The target is a YlxR family protein from Bacillota.

Target sequence: MKTPIIKKVPMRKCVITGNQFPKKDLLRVVREPDGKVTIDDTGKVRGHGVYLCKDSDVIKAAKKKHILDRFLEIQVPDEIYDELLKKVSQGE

Starting minibinder: PSADERRKMLVDRLANRVLSETVAEIRAAGNKLSENQIIDIILRLGGKYGRELLRQVSPEFRTANVPAEFFLAIMRKIDAWKASQ

Predicted structure:
Amino acid sequence: MKTPIIKKVPMRKCVITGNQFPKKDLLRVVREPDGKVTIDDTGKVRGHGVYLCKDSDVIKAAKKKHILDRFLEIQVPDEIYDELLKKVSQGE
Amino acid sequence: PSADERRKMLVDRLANRVLSETVAEIRAAGNKLSENQIIDIILRLGGKYGRELLRQVSPEFRTANVPAEFFLAIMRKIDAWKASQ
């Protein structure tokens, strides 16, 4: 039985924690069709996207263990994690 | 205990459960799991018990901060366990 769409706040699952939260509380990382990995601030970048919580320590742990690789099915460059860390430190 | 203290106690208890079940799965596989396979177990169990955690905490704690706290507690316990091996 399908639940009707009555919420105004879109929800997404954080791949690290497995729990759903408002999309605005998460960071989106996308593997584009050509294999380029980008951080998507718009929600409009086409490709295979995953969401992460906005927590510096979680992102550092994900970098150390290369956790995004399994979800994006590609080797994610360290520069992507570093950019995620910058975005969290800038208060967004 | 305060609501904050109850949350921290629950986080610790469930993180210990994730550790215990992860170790059990590693041992059941004859200690032959790769680092990636172990991380997959951690993420699966962390998700399972993370949803249980959110059902049990007061509604004001049902934010992204609590799942991050839980994940980090799990990782600290796993790292300590590995160091003790």

Every structure and outcome here is a computed prediction, and no binding was measured.

## Mutant 1

Editing the binder with L43D+L54D+M75E is expected to reduce affinity sharply. Leu43 and Leu54, on helix 2, originally cover target Ile16, Phe71 and Asn19, while Met75 on helix 3 leans on target Lys65. No reliable pose emerges, plausibly because carboxylates are costly to bury where nonpolar side chains sat. The starting design remains the current lead.

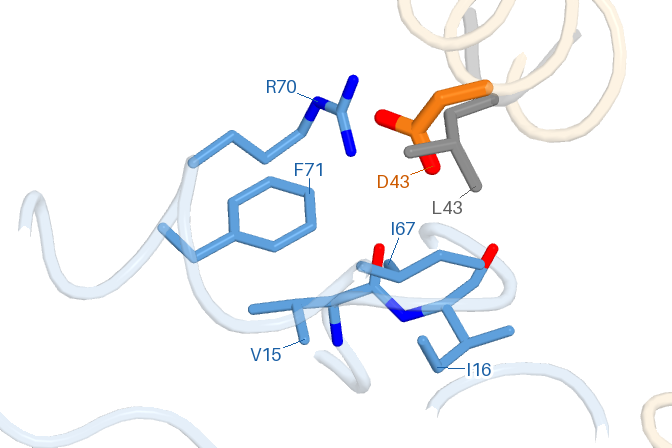
L43D on the earlier pose, with the old side chain gray, the new one orange, and target residues including Ile16 and Phe71 blue. Throughout, dashed lines are the polar contacts of just the one model drawn; a bond that most other predictions lack is treated as absent in the text.

## Mutant 2

A64D+L72A+K82A, all on helix 3, is predicted to be very damaging. In the current lead, Ala64 rests on target Phe21 and Leu72 on target Asp57 and Val58. The mutant cannot be placed with confidence. Charging one contact and trimming the other may outweigh any relief from removing Lys82 near target Lys65.

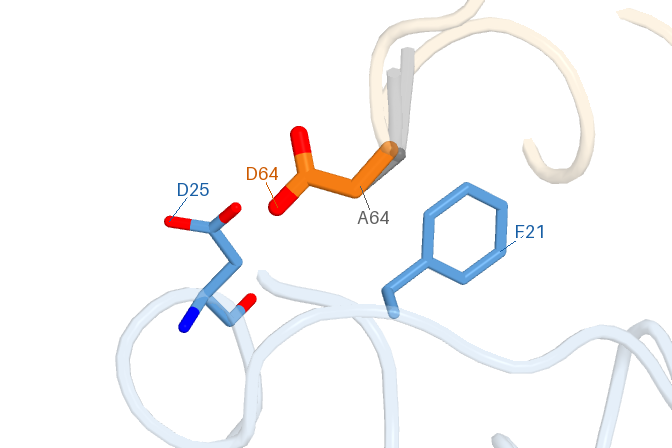
A64D on the earlier pose, beside target Phe21 and Asp25.

## Mutant 3

With E35R+D40Y+L54G, expected affinity falls steeply. Helix 2 gives up the acids that form salt bridges with target Lys65 and Arg70, along with the leucine against target Asn19. The new pose is uncertain, but arginine could repel that basic patch, and glycine tends to loosen a helix.

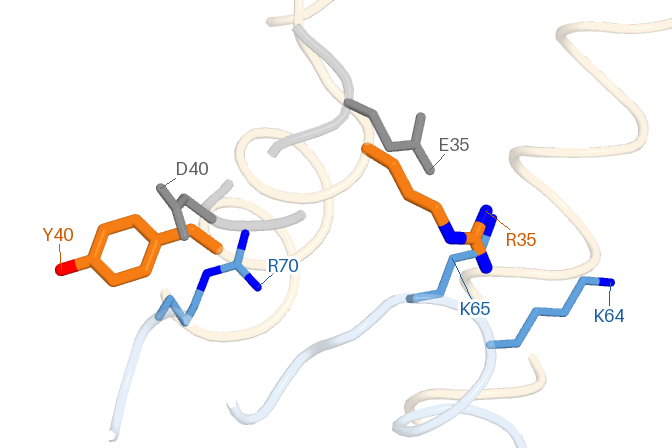
E35R and D40Y on the earlier pose, with target Lys64, Lys65 and Arg70.

## Mutant 4

The helix 1 pair D4E+R17I is predicted to be strongly damaging. Neither position has a lasting target contact before or after, yet the binder shifts. Its Asn36 loses a backbone hydrogen bond with target Arg70, and its Asn65 and Val66 replace Leu54 at target Asn19. The contacts do not explain how the edits cause this.

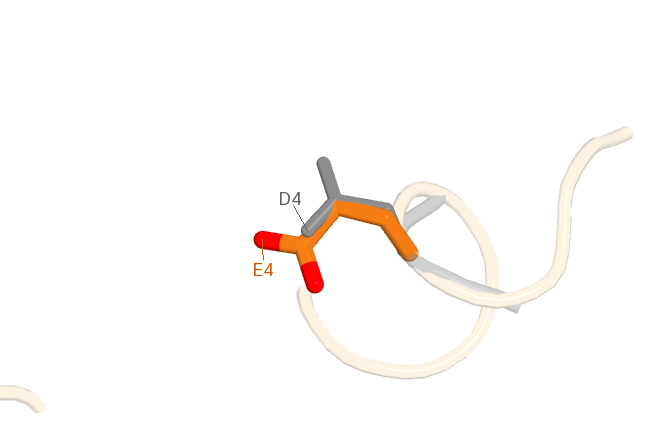
D4E with the old binder overlaid on the new pose and no target residue close enough to draw.

## Mutant 5

E35A+N36I+F71S is expected to reduce affinity greatly. Binder Phe71, on helix 3, normally nestles among target Ile16, Val58, Ala61 and Ile67, a nonpolar site that serine is probably too small and polar to fill. The other edits replace the polar partners of target Lys65 and Arg70, and no convincing complex results.

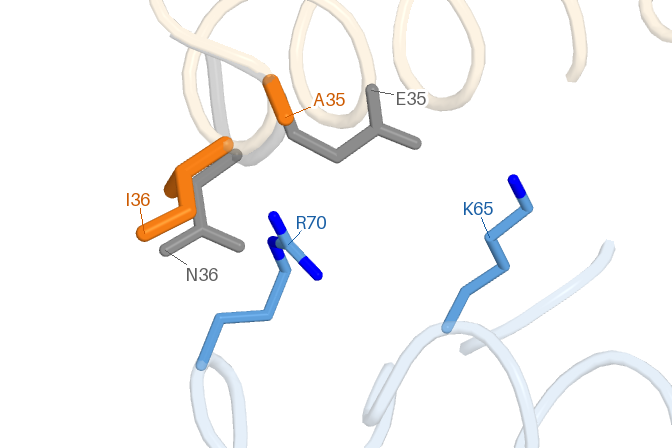
N36I and E35A on the earlier pose, near target Lys65 and Arg70.

## Mutant 6

The prediction for L43R+T63I+D79Y is severely damaging. Binder Thr63, in a loop, only grazes target Phe21, as binder Asp79 does target Lys65. The pose is unresolved, but a natural suspect is the charged Arg43, replacing a leucine seated against target Ile16 and Phe71.

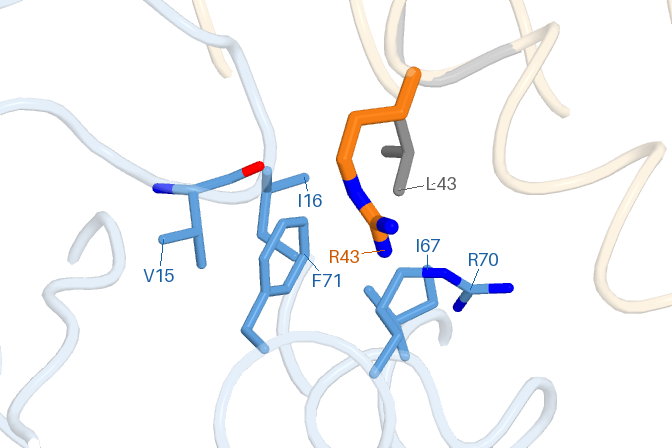
L43R on the earlier pose, among target Ile16, Ile67, Arg70 and Phe71.

## Mutant 7

L43M+G50A is expected to enhance affinity and becomes the current lead. Met43 stays on target Phe71 and trades target Ile16 for Ile67. Ala50 has no persistent contact but may steady helix 2. Binder Asn65 gains a hydrogen bond to target Asn19, while the binder's Glu35 salt bridge and Leu54 packing lapse. Neither edit can be credited alone.

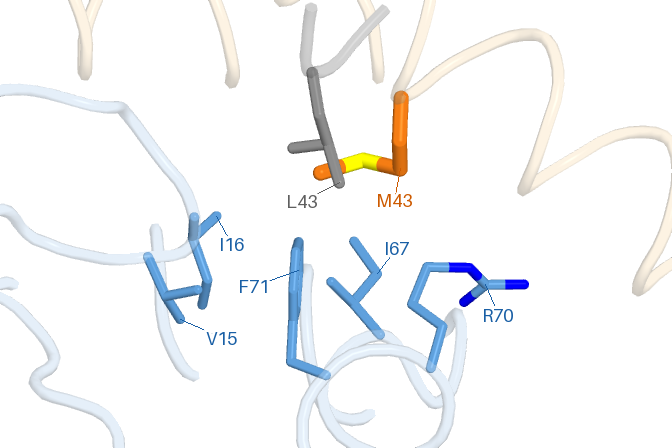
L43M with target Ile16, Ile67 and Phe71.

## Mutant 8

A large reduction in affinity is expected from N36F+I39L+D40N+M75E. Binder Asn36, Ile39 and Asp40 all hold target Arg70, and Asn40 lacks the charge for a salt bridge. Glu75 might in principle pair with target Lys65, where methionine lay, but there is no dependable pose to support that.

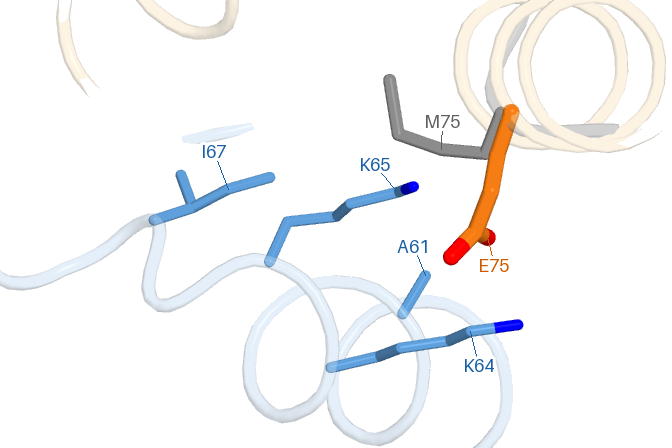
M75E on the earlier pose, near target Ala61, Lys64, Lys65 and Ile67.

## Mutant 9

I39F+L72H+I78L+D79P is predicted to be highly damaging, leaving the binder's placement unclear. In the current lead, Asp79 forms salt bridges with target Lys64 and Lys65; proline removes that charge and probably distorts helix 3. Phe39 may also be too bulky for the isoleucine's place against target Lys65 and Arg70.

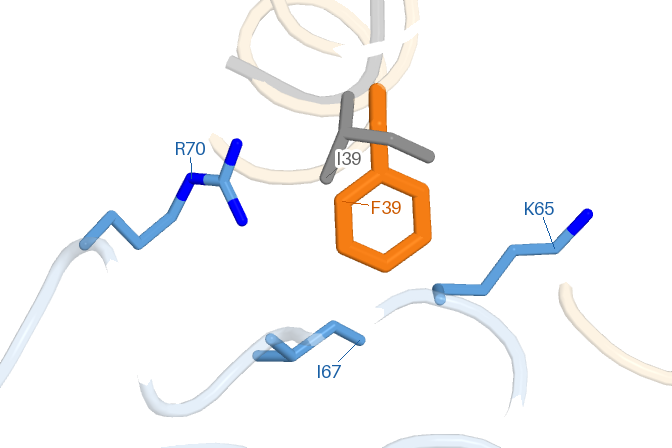
I39F on the earlier pose, against target Lys65, Ile67 and Arg70.

## Mutant 10

D4E+R17I+M43L is expected to reduce affinity markedly. The restored Leu43 holds target Phe71 but not Ile67. Binder Glu35 recovers its salt bridge, while hydrogen bonds to target Arg70 and Asn19 disappear. The helix 1 pair again has no stable contact, so the echo of mutant 4 suggests an indirect effect.

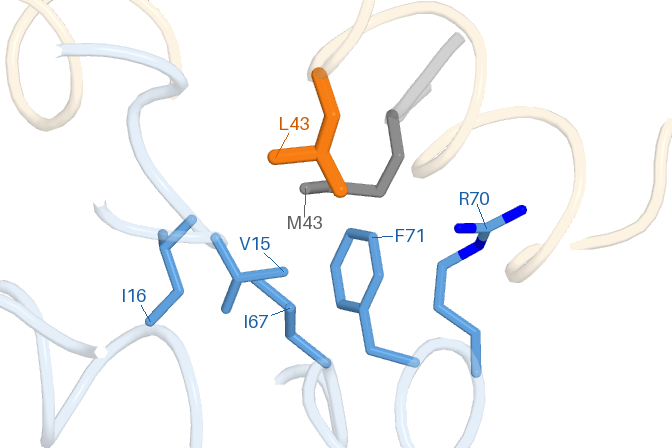
M43L beside target Ile67, Arg70 and Phe71.

## Mutant 11

For I39L+P67A+L72V, the predicted effect is very damaging. Leu39 only brushes target Lys65 and Arg70, and the shorter Val72 keeps target Asp57 but loses Val58. Ala67, on helix 3, exchanges target Asn19 for Phe21. The looser packing suggests that shape matters at binder positions 39 and 72, even among nonpolar residues.

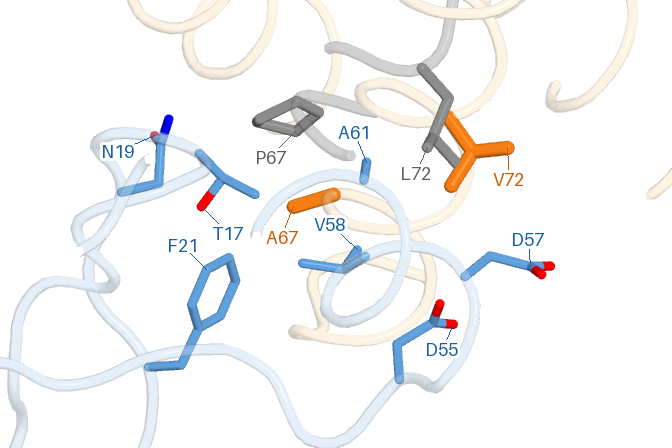
L72V and P67A with target Thr17, Phe21, Asp57 and Val58.

## Mutant 12

D4E+M43L+P67A is predicted to be advantageous and is carried forward as the current lead. Ala67 again sits on target Thr17 and Phe21, and Leu43 meets target Arg70 and Phe71. Binder Leu54 settles onto target Asn19 and Phe21, and the salt bridge from Glu35 to target Lys65 returns. Glu4 stays off the interface.

Each of these edits appeared in mutant 10 or 11, which casts suspicion on their companions there, R17I and I39L+L72V, without isolating a cause.

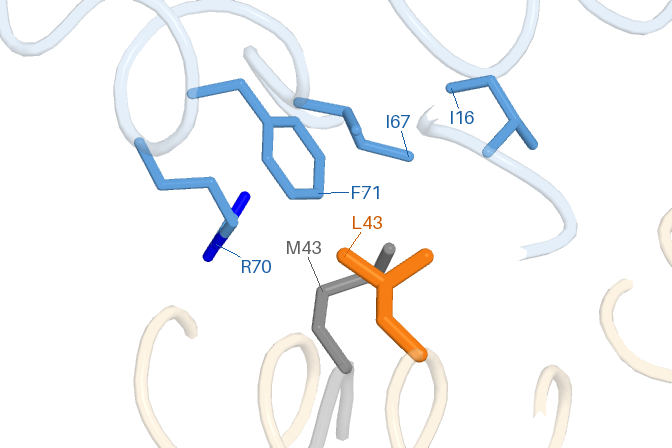
M43L among target Ile16, Ile67, Arg70 and Phe71.

## Mutant 13

A3P+M9L is predicted to be tolerated, with essentially no change. Both helix 1 positions lack lasting target contacts in either form, which fits a neutral result. The current lead is kept.

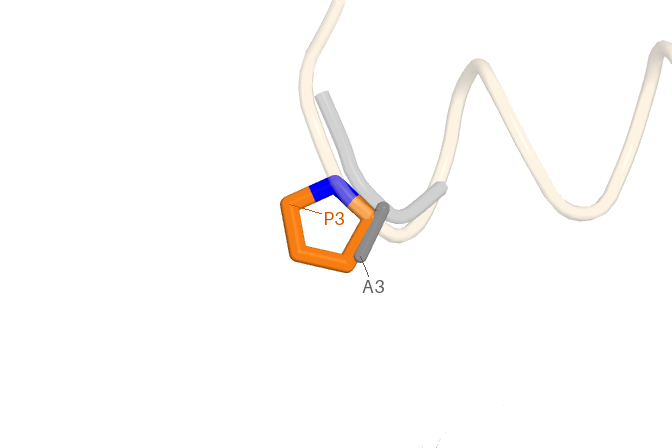
A3P, with no target residue near enough to show.

## Mutant 14

Affinity is expected to drop heavily with R51A+A64E+F71H. Binder Arg51 only skims target Asn19, but Ala64 lies on target Phe21, and binder Phe71 on target Ile16 and Val58. No trustworthy pose is found, perhaps because both nonpolar contacts turn polar, as they did in mutants 2 and 5.

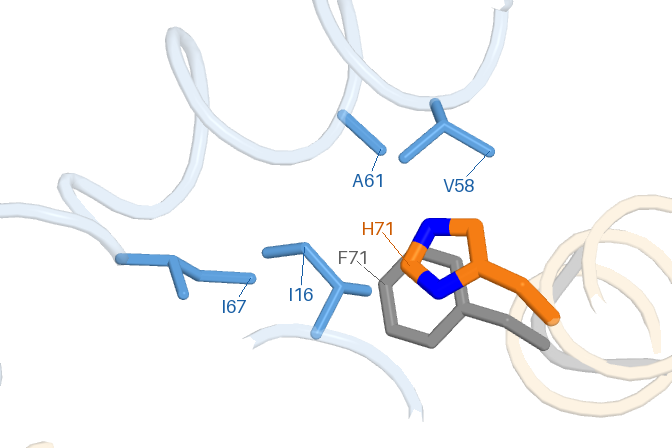
F71H on the earlier pose, among target Ile16, Val58, Ala61 and Ile67.

## Mutant 15

A3P+Q37E+G47K+A50G is expected to reduce affinity. On helix 2, Gly47 lightly touches target Thr17 and Asn19, whereas Lys47 lies against target Gly18. Gly50 stays marginal, and Pro3 and Glu37 make no regular contact. A long, charged side chain may suit this close approach poorly, though the contacts give no clear cause.

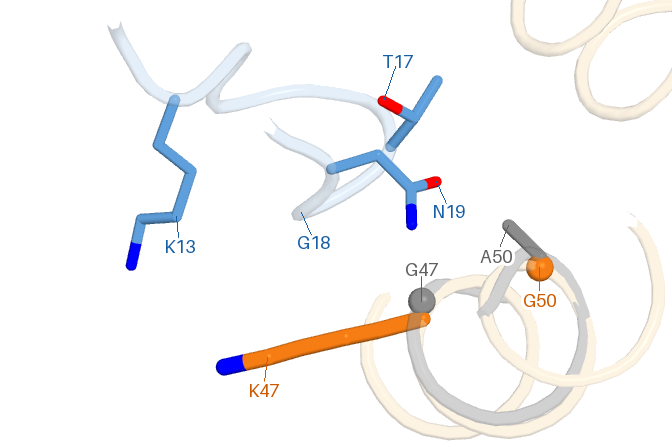
G47K and A50G near target Lys13, Thr17, Gly18 and Asn19.

## Mutant 16

E35Q+L72K is predicted to be severely damaging. Lys72 keeps the leucine's packing partners and adds salt bridges to target Asp55 and Asp57, while Gln35 loses the bridge to target Lys65. The new ion pairs apparently fail to repay that loss, the cost of putting a charge beside target Val58, or both.

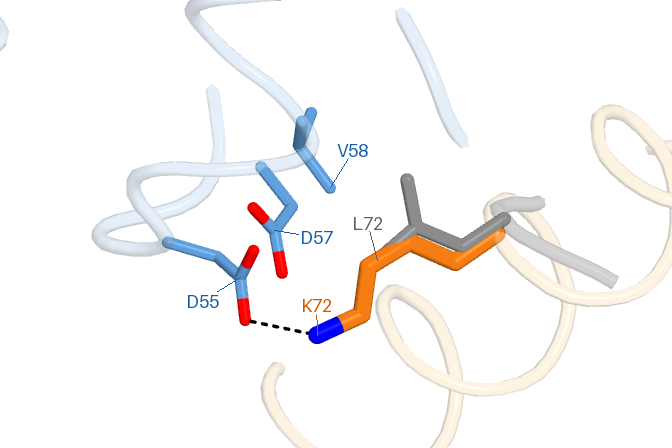
L72K with target Asp55, Asp57 and Val58.

## Mutant 17

A50H+R62V+A68Q+D79N is expected to reduce affinity substantially, and the complex is poorly defined. Binder Ala68 fits against target Asp55, and Ala50 lies just within reach of target Thr17 and Asn19, so larger residues may crowd these loops. Binder Arg62 and Asp79 have only glancing contacts to lose.

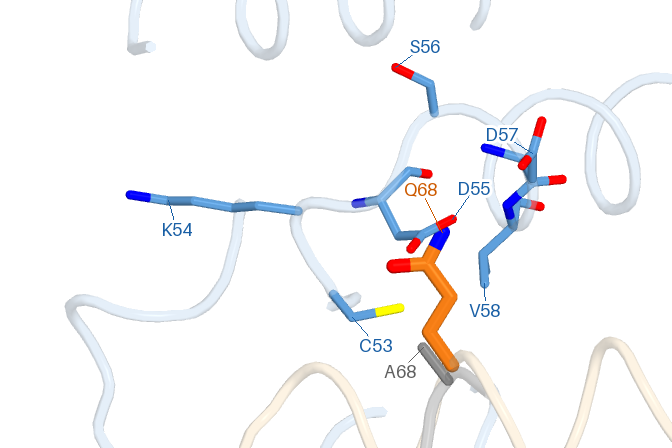
A68Q on the earlier pose, beside target Cys53, Asp55 and Val58.

## Mutant 18

Combining L43F+G47K+L72A is predicted to do major damage, with no credible pose. Phe43 may overfill the leucine's space at target Arg70 and Phe71, while Ala72 probably falls short of target Val58. Lys47 also featured in the setback of mutant 15.

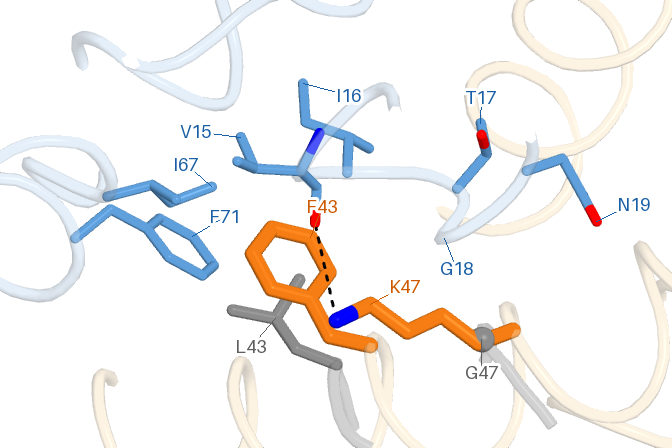
L43F and G47K on the earlier pose, with target Ile16, Gly18, Asn19 and Phe71.

## Mutant 19

G46T+A50G+R51K+K82A is expected to enhance affinity, making it the current lead. Thr46 reaches from helix 2 to target Thr17, where glycine made no consistent contact, and Ala82 removes a positive charge near target Lys65. Binder positions 50 and 51 still only graze target Asn19. Added packing and reduced repulsion are both plausible contributors.

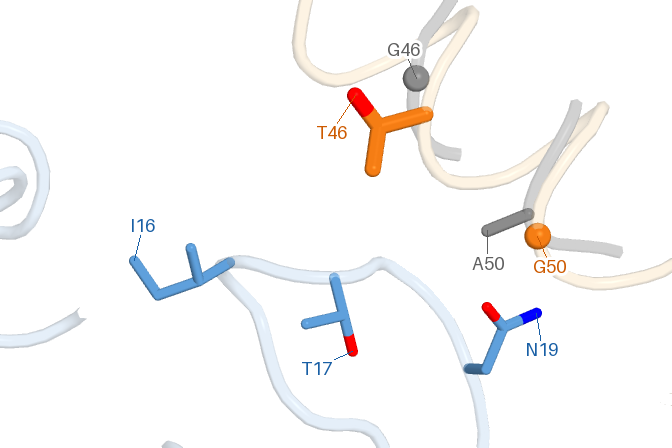
G46T and A50G beside target Ile16, Thr17 and Asn19.

## What the target wants

Mutant 19 is the best design overall, with predicted affinity far above the start. Its net edits are D4E+G46T+R51K+P67A+K82A, since positions 43 and 50 have reverted.

Final sequence: PSAEERRKMLVDRLANRVLSETVAEIRAAGNKLSENQIIDIILRLTGKYGKELLRQVSPEFRTANVAAEFFLAIMRKIDAWAASQ

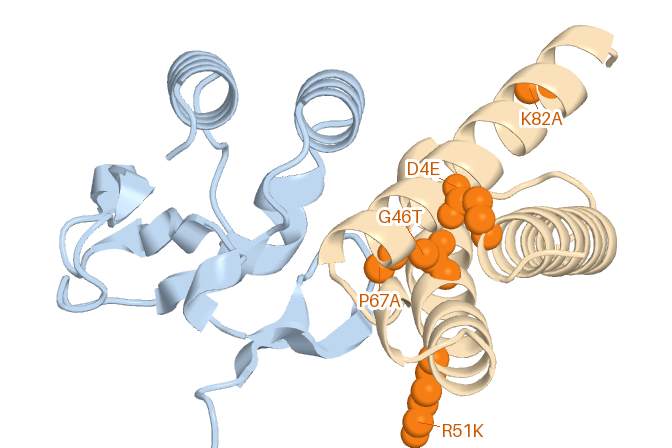
The final complex, with the target pale blue, the binder pale orange and side chains that differ from the start as orange spheres.

The predictions favor a nonpolar core on binder helices 2 and 3: Phe71 against target Ile16, Val58 and Ala61, Leu72 against target Val58, and leucine or methionine at 43 against target Phe71. For the target's basic Lys65 and Arg70, they favor acids at binder positions 35 and 40, a hydrogen-bonding Asn36, a snug Ile39 and a neutral residue at 82.

Along target Thr17, Asn19 and Phe21, the preferred binder surface combines Leu54 with the small Thr46, Gly47, Ala64 and Ala67, while Ala68 meets target Asp55. Because the edits came in groups, these individual preferences are inferences. The predictions disfavor combinations that put charged or polar groups in the core, remove the acids, enlarge the closely packed alanines, shorten Leu72 or replace Arg17 with isoleucine.